An antibody Fv against ubiquitin from Halobacillus salinus

The surface this antibody covered on Halobacillus salinus ubiquitin took in a helix, the acidic loop after it, and a neighboring strand and polar loop. Every structure and every effect on binding described here was predicted by computer, and none was measured.

The target sequence: MYIQVTVDLKHYNQDEIDLRLSDHTTISRLIDLAFQVQEVANKPRDGGWVKIANKRIVCNGSDTLESGGVTSGDRIEIL

The starting Fv: VH: EVQLQQSGTVLARPGTSVKMSCKASGYVFTSSHVHWVKQRPGQGLEWIGSILPSYGIANYKQKFKGKAKLTAVTSASTAYMEVNSLTNEDSAVYYCTRSEDGGILAYWGQGTLVTVSA VL: DIQMTQTTSSLSASLGDRVTIGCRASQDINNYLNWYQQKPDGAVRLLIYYASKLQSGVPSRFSGSGSGTHFSLTISNLEQEDIGTYFCHQGYSSPRTFGSGTKLEIK

Folding the sequences together gives this model.
């Protein structure tokens, strides 16, 4: 199922972006795509940790969006 | 060999729009952002925005949101910029440039001169 | 927005001179600083990236230094072809911004 999420890149000094992705997408792949789109110069931290800000849940890069409980409209903060 | 060939000089009237092109060759178009940079006569360089052609996702400097529109046709390896509601302040040379890792503007087109006059 | 300041708008030097062009960022940009040369005909090329790394095909008389908020471009053994305008550019934060440029003339 495709969902729309907002990816918050404030810890990497870039504007947030909205992405539409399959909920089978891993958190690691979400991070890679966001970094590519926003041309982030730094590499992401190991482990691929994110916070689902509006739900106050933390997931790592091996989770899928679905297994992490992410749904459309969620805000994902890359740590 | 990376090349960015920009479309030719435009003479335009105030209130109209211009759409200029940037044709890329010599590298994988889908993996590189195309950036657009404005230079008014006797002035410095000003970043307008960028587009990642594979996804069609564009980023803009705030003052150019609604003023400039970036698009790309991946099958033609061509990026476009449209500037609307032209005024004398839009008279400039517009460069396209391809970035490498981290937004480094490694390859530049020759520029497109736009002159807006009544 | 991060402001990039080049306080010297133009300078004049002789062939063979060593010149230094400064650039200051309004906040720490973690060495994501690039230098570009614009020739009098309008052609632009990348000289230096990541503050100090020399782009392929650029003569070694160009060098970059500095870190954090203060950066410099040095041109050793100035040649006639070095006439042009030099811009710094930060790649750290959206929106990416240029310095105002330093025009180099040879007397």
């Amino acid at each position: 199922m495709y969902i729309q999420v907002t990816v918050d890149l404030k810890h990497y000094n870039q504007d947030e972006i909205d992405l539409r992705l399959s909920d089978h997408t891993t958190i690691s792949r979400l991070i890679d795509l966001a970094f590519q789109v926003q041309e982030v110069a730094n590499k992401p931290r190991d482990g691929g940790w994110v916070k689902i800000a509006n739900k106050r849940i933390v997931c790592n890069g091996s989770d899928t969006l679905e297994s992490g409980g992410v749904t459309s409209g969620d805000r994902i903060e890359i740590l | 060999e990376v090349q960015l060939q920009q479309s030719g000089t435009v003479l335009a009237r105030p209130g109209t729009s211009v759409k200029m092109s940037c044709k890329a060759s010599g590298y994988v178009f889908t993996s590189s952002h195309v950036h657009w940079v404005k230079q008014r006569p006797g002035q410095g360089l000003e970043w307008i925005g960028s587009i990642l052609p594979s996804y069609g996702i564009a980023n803009y400097k705030q003052k150019f949101k609604g003023k400039a529109k970036l698009t790309a046709v991946t099958s033609a390896s061509t990026a476009y910029m449209e500037v609307n509601s032209l005024t004398n302040e839009d008279s400039a040379v517009y460069y396209c440039t391809r970035s490498e890792d981290g937004g480094i503007l490694a390859y530049w087109g020759q520029g497109t001169l736009v002159t807006v006059s009544a | 927005d991060i402001q990039m300041t080049q306080t010297t708008s133009s300078l004049s030097a002789s062939l063979g001179d060593r010149v230094t062009i400064g650039c200051r960022a309004s906040q720490d940009i973690n060495n994501y600083l690039n230098w570009y040369q614009q020739k009098p005909d309008g052609a632009v090329r990348l000289l230096i990236y990541y503050a100090s790394k020399l782009q392929s095909g650029v003569p070694s008389r160009f060098s970059g230094s500095g870190s954090g908020t203060h950066f410099s471009l040095t041109i050793s053994n100035l040649e006639q072809e070095d006439i042009g305008t030099y811009f710094c550019h930060q790649g750290y934060s959206s929106p990416r911004t240029f310095g105002s440029g330093t025009k180099l003339e040879i007397k």

H: marks the antibody's heavy chain and L: its light chain, each numbered sequentially. Residues without a prefix belong to the target.

We begin in CDR-H3 with H:S99F, at a serine that hydrogen-bonded to E39. The mutation was computed to be strongly unfavorable compared with the start, our first running best. No reliable pose emerged. A bulky ring with no donor probably could not replace a small hydroxyl beside a carboxylate.

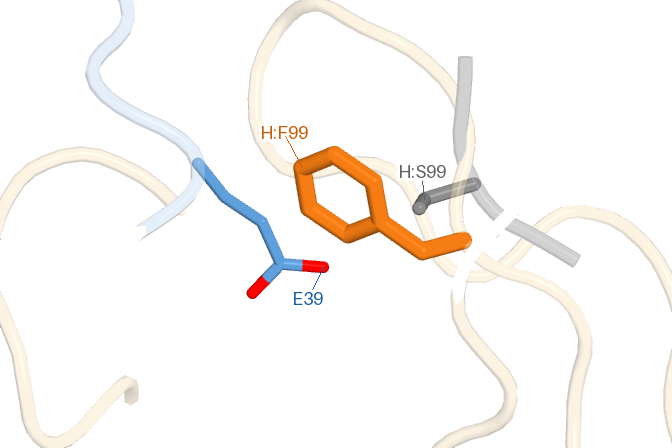
H:S99F is shown beside E39, with the old side chain gray, the new one orange and target residues blue. The close-ups each come from a single predicted structure, whose polar contacts are dashed; only those that persist from model to model count as bonds in the text.

The second trial paired H:N59Y in CDR-H2 with H:D101G in CDR-H3. The asparagine had hydrogen-bonded to Q38, while the aspartate had no lasting contact. The pair was computed to be favorable and became the running best. The tyrosine lay against D15 and Q38 and hydrogen-bonded to D15, and the glycine just grazed E39. Longer reach and less negative charge near E39 could both have helped.

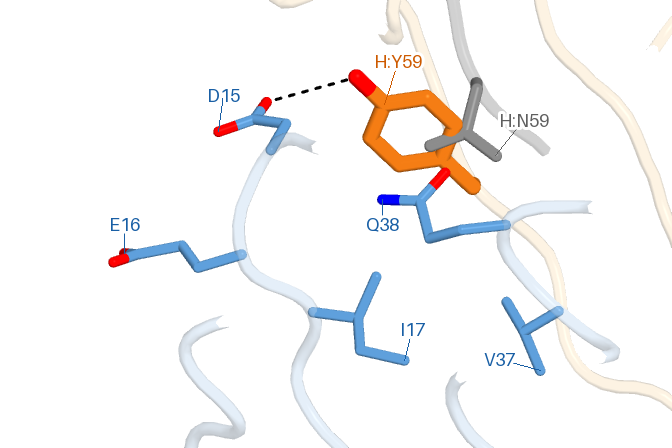
H:N59Y is shown with D15, E16, I17, V37 and Q38.

Next came H:I57S with L:S94A. The CDR-H2 isoleucine had rested against L19, L33 and V37, and the CDR-L3 serine had hydrogen-bonded to Q14, Q38 and the D15 backbone. Together they were computed to be unfavorable. H:S57 made no stable contact, and L:A94 touched Q14 but hydrogen-bonded only through its backbone, to N13. Either the lost hydrophobic cover or the lost hydroxyl could have been responsible.

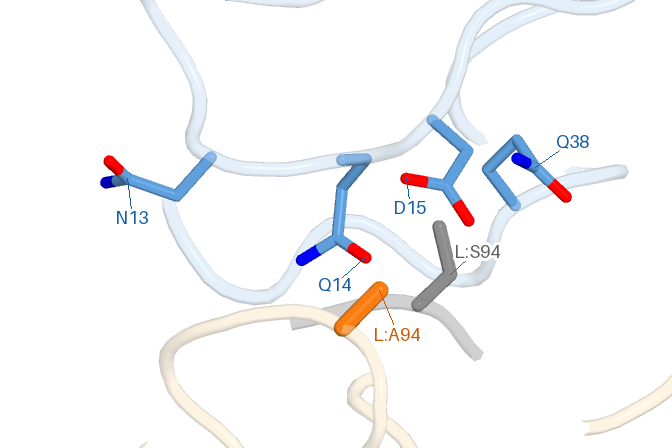
L:S94A is shown with N13, Q14, D15 and Q38.

L:S94T changed that same hydrogen-bonding serine on its own. The computed effect was neutral, and the running best stood. Threonine kept the serine's bonds and leaned on Q38, so there seemed to be room for a methyl group but little reward.

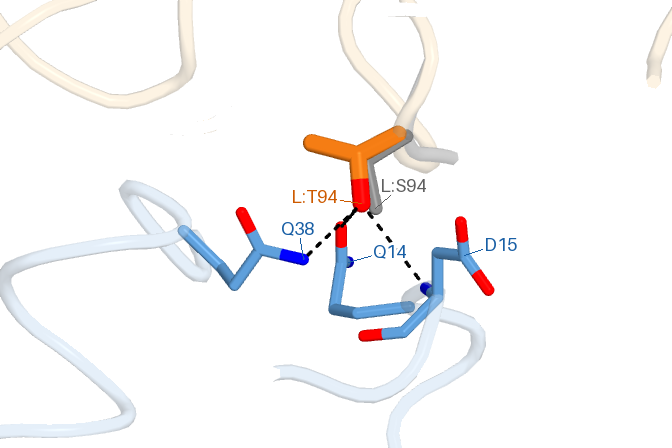
L:S94T is shown with Q14, D15 and Q38.

H:L52Q replaced a CDR-H2 leucine lying against Q36 and V37 on the helix. This was computed to be unfavorable. The glutamine found no steady partner, and H:H33 lost its bonds to E39 and the V37 backbone. The leucine probably both covered the helix and steadied its neighbor.

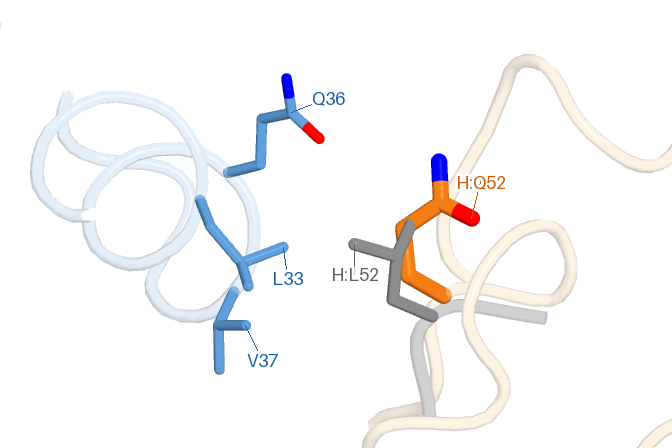
H:L52Q is shown with L33, Q36 and V37.

In the same loop, H:Y55R and H:I57Y changed a tyrosine touching L33 and the isoleucine spanning L19, L33 and V37. The computation found the pair unfavorable. The arginine still touched L33 but sat close to R29, and the new tyrosine met only L19 and V37. Charge repulsion was a plausible cause, though the larger ring may have contributed.

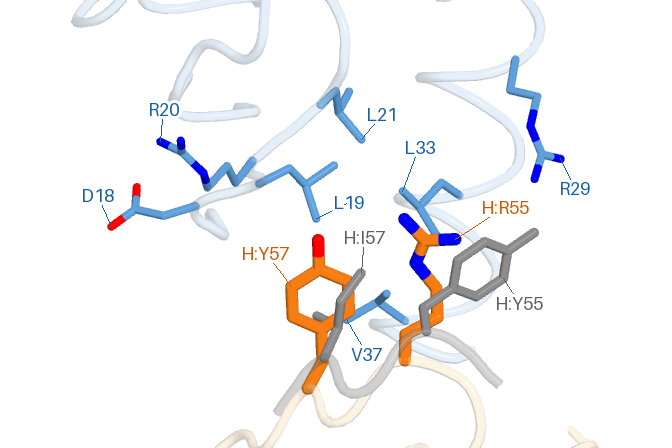
H:Y55R and H:I57Y are shown with D18, L19, R20, L21, R29, L33 and V37.

Over in CDR-L3, L:Y92D replaced a tyrosine that lay against N13, hydrogen-bonded to it, and bonded to Q14 through its own backbone. It was computed to be unfavorable. Aspartate kept those bonds but no longer covered N13, suggesting that the ring mattered, or that an acid suited this spot poorly.

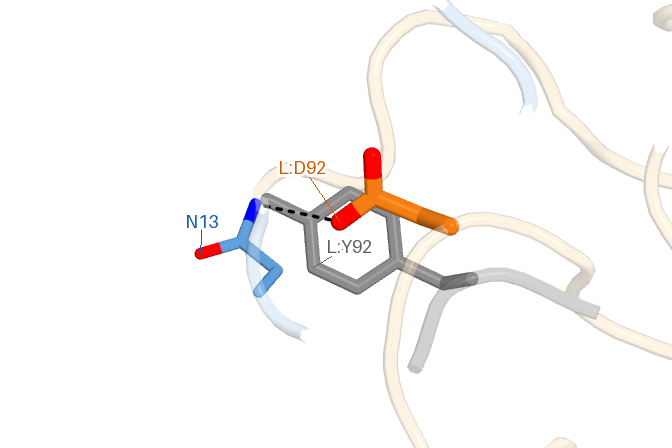
L:Y92D is shown with N13.

H:I57L swapped the isoleucine over L19, L33 and V37 for its isomer. The computed effect was strongly unfavorable. Leucine kept L19 and V37 but missed L33, while H:L52 and H:H33 both lost contact with V37. Different branching may have disturbed these neighbors, but the contacts did not fully explain so large a penalty.

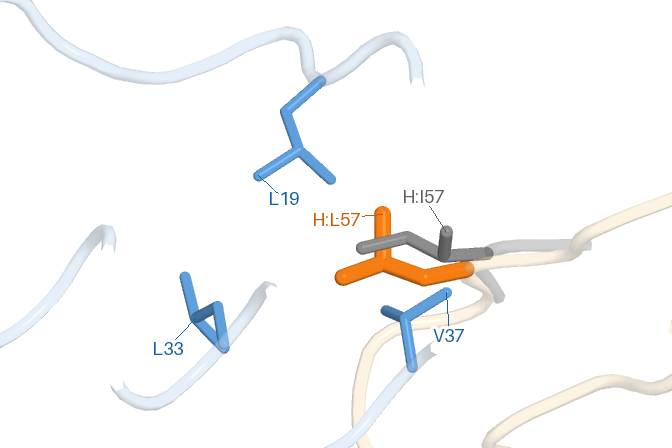
H:I57L is shown with L19, L33 and V37.

Then came H:Y55E, at the tyrosine resting on L33. Computed to be favorable, it joined the running best. Glutamate kept the L33 contact and formed a salt bridge with R29, the likely source of the gain and the opposite of arginine's situation there. Elsewhere, the H:G103 backbone gained a bond to E39 as H:H33 lost its own.

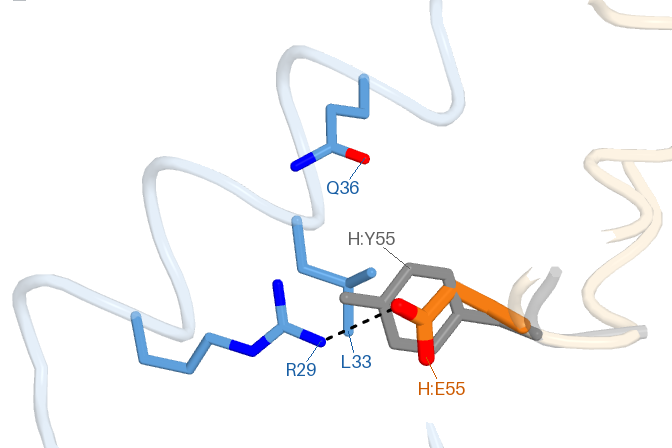
H:Y55E is shown with R29, L33 and Q36.

H:I57V shortened the isoleucine that still covered L19, L33 and V37. That was computed to be unfavorable. Valine reached only V37, apparently too short to span the hydrophobic patch.

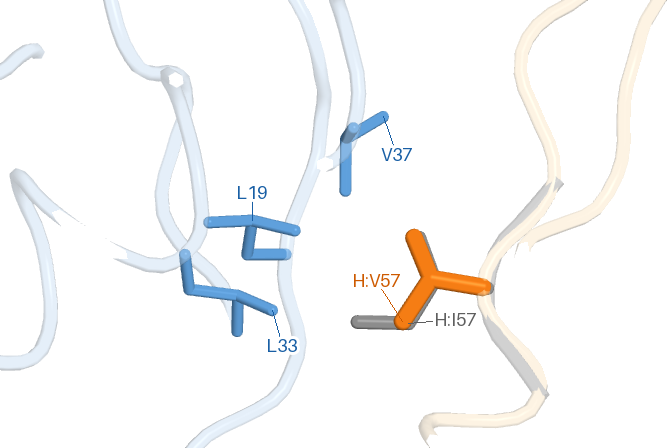
H:I57V is shown with L19, L33 and V37.

The next trial combined H:Y59R and H:G101V. The tyrosine had bonded to D15 and lain against D15 and Q38, and the glycine had only brushed E39. The result was computed to be strongly unfavorable. Arginine bonded to V37 and Q38 and formed a salt bridge with E39, but it left D15, and valine had no steady contact. The H:E55 bridge to R29 also vanished, and H:I57 slipped off L19 and L33. The new contacts seemingly came at the expense of more useful ones.

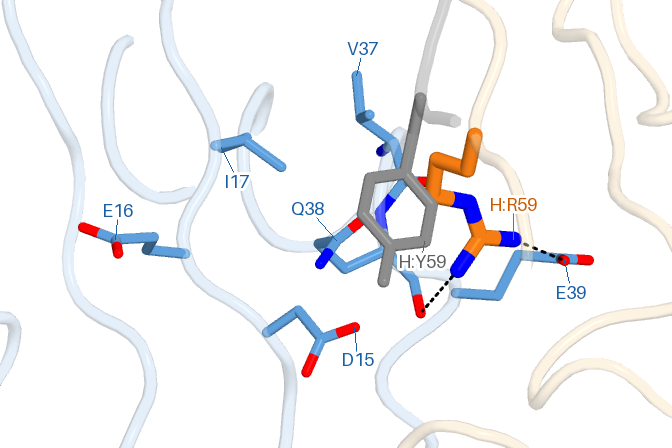
H:Y59R is shown with D15, E16, I17, V37, Q38 and E39.

H:Y59D and L:Y92G changed the tyrosines that had covered and bonded to D15 and N13, respectively. This combination was computed to be highly unfavorable. Aspartate touched I17 and bonded to Q38, while glycine kept only the backbone bond to Q14. Both rings' contacts with the polar loop were gone, and L:D1 now lay near the like-charged D15, so several causes were possible.

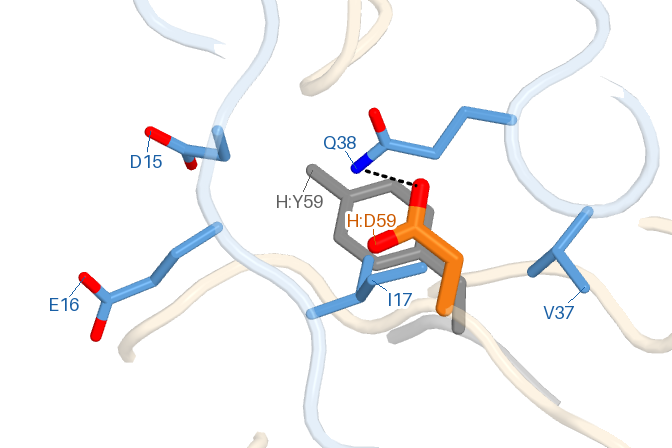
H:Y59D is shown with D15, E16, I17, V37 and Q38.

Back in CDR-H3, H:S99D and H:G102H replaced the serine bonded to E39 and a glycine that skimmed it. The pair was computed to be strongly unfavorable, and no dependable pose was found. An acid facing E39 may have been repelled, or the histidine may have crowded the loop.

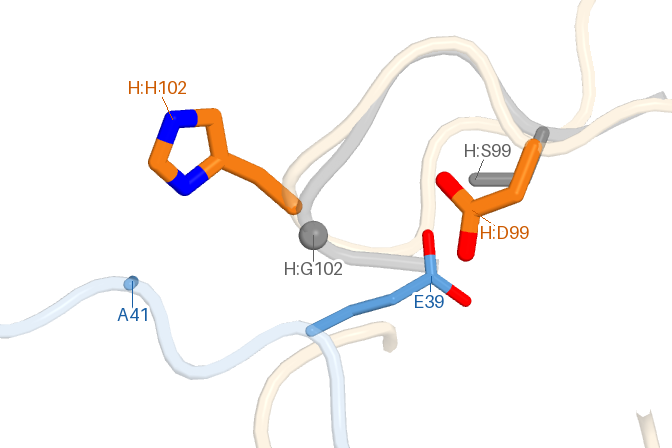
H:S99D and H:G102H, laid onto the earlier design's pose, are shown with E39 and A41.

H:Y59N returned the tyrosine at D15 and Q38 to the starting asparagine. The computed change was unfavorable by a large margin. Asparagine touched I17 and bonded to Q38 but did not reach D15. With H:G101 still present, this isolated the tyrosine's value and suggested it had contributed to the earlier paired gain.

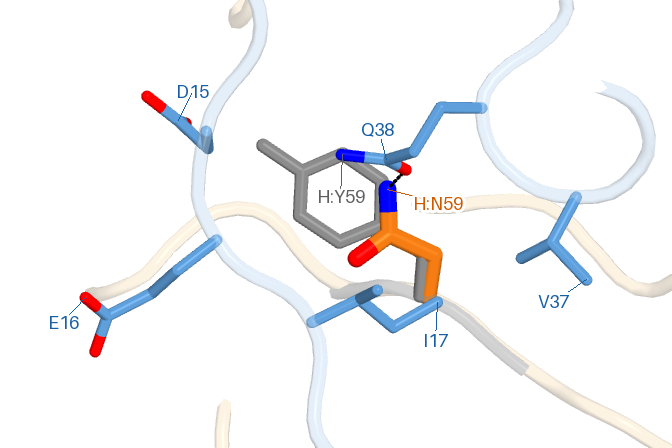
H:Y59N is shown with D15, E16, I17, V37 and Q38.

In CDR-H1, H:H33N replaced a histidine that bonded to the backbone of Q36 and V37 and rested against E39. It was computed to be favorable and was carried into the running best. Asparagine kept those contacts and added a hydrogen bond to E39, although H:I57 lost touch with L33. The compact amide seemed better placed to serve the helix end and the carboxylate at once.

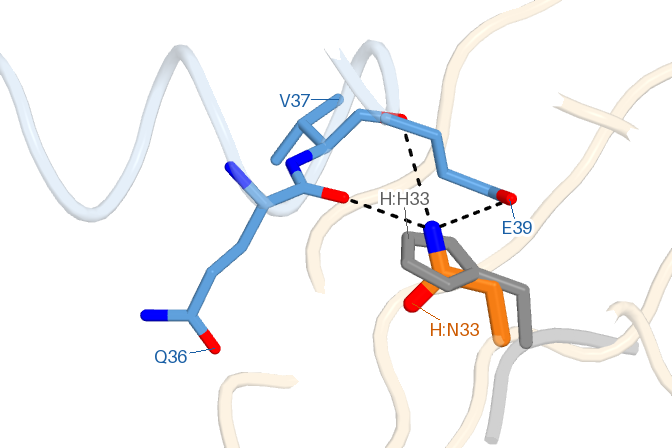
H:H33N is shown with Q36, V37 and E39.

L:R96T changed a CDR-L3 arginine that bonded to the backbone of Q38 and E39. The computation rated it unfavorable. Threonine made no lasting contact, presumably for lack of reach, and the contacts of H:G103 with E39 and L:Y32 with A41 disappeared too.

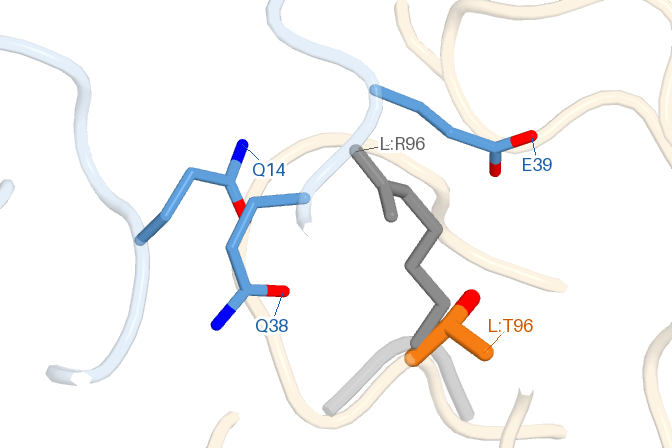
L:R96T is shown with Q14, Q38 and E39.

H:Y59F removed the hydroxyl from the tyrosine, which bonded to D15 and now lay against D15, I17 and Q38. This was computed to be strongly unfavorable. Phenylalanine touched all the same residues but could not bond to D15. That pointed to the hydroxyl as essential, consistent with every other replacement here having lost that bond.

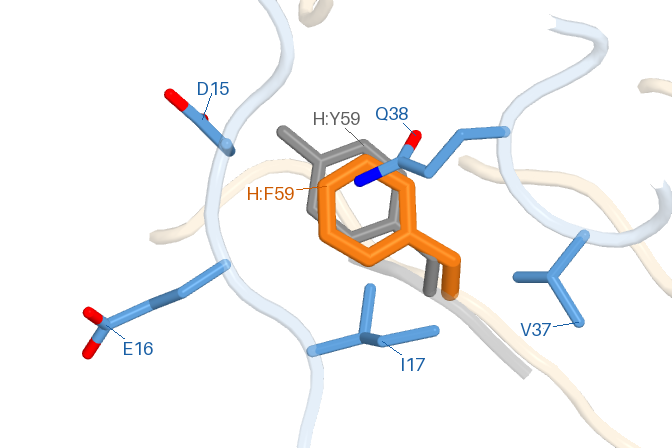
H:Y59F is shown with D15, E16, I17, V37 and Q38.

L:S94T was tried again in the updated background, where the serine still bonded to Q14, Q38 and the D15 backbone. Its computed effect was neutral, leaving the running best unchanged. As before, threonine preserved the bonds and added contact with Q38, so either small alcohol appeared to serve.

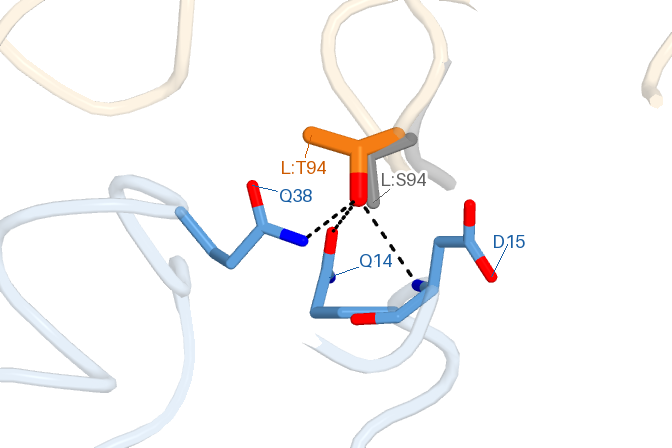
L:S94T is shown with Q14, D15 and Q38.

The best design overall carried H:H33N, H:Y55E, H:N59Y and H:D101G, with the light chain unchanged. It was computed to be far more favorable than the start, with a confidently predicted interface.

Its sequence: VH: EVQLQQSGTVLARPGTSVKMSCKASGYVFTSSNVHWVKQRPGQGLEWIGSILPSEGIAYYKQKFKGKAKLTAVTSASTAYMEVNSLTNEDSAVYYCTRSEGGGILAYWGQGTLVTVSA VL: DIQMTQTTSSLSASLGDRVTIGCRASQDINNYLNWYQQKPDGAVRLLIYYASKLQSGVPSRFSGSGSGTHFSLTISNLEQEDIGTYFCHQGYSSPRTFGSGTKLEIK

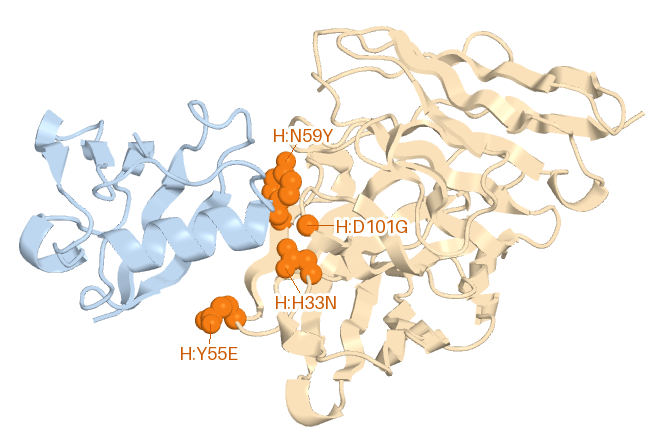
The final complex is shown with the target pale blue, the binder pale orange and the side chains that differ from the start as orange spheres.

So what did this target want? Around E39, the predictions favored compact hydrogen-bond donors: H:N33 and H:S99, alongside H:H35 and the backbone of a glycine-rich CDR-H3. On the helix and neighboring strand, they favored hydrophobic side chains of particular shapes, leucine at H:52 and isoleucine at H:57, with glutamate at H:55 to meet R29. At the polar loop, they favored tyrosine at H:59 with its hydroxyl on D15, tyrosine at L:92 over N13, and serine or threonine at L:94. The long arginine at L:96 was preferred for reaching the backbone of Q38 and E39.

The predictions weighed against designs that put bulk or an acid close to E39, placed positive charge beside R29, or made the hydrophobic contacts polar. Even conservative swaps at H:57 and H:59 were computed to be costly, so exact shape and a well-placed hydroxyl appeared to count for more than general chemical resemblance.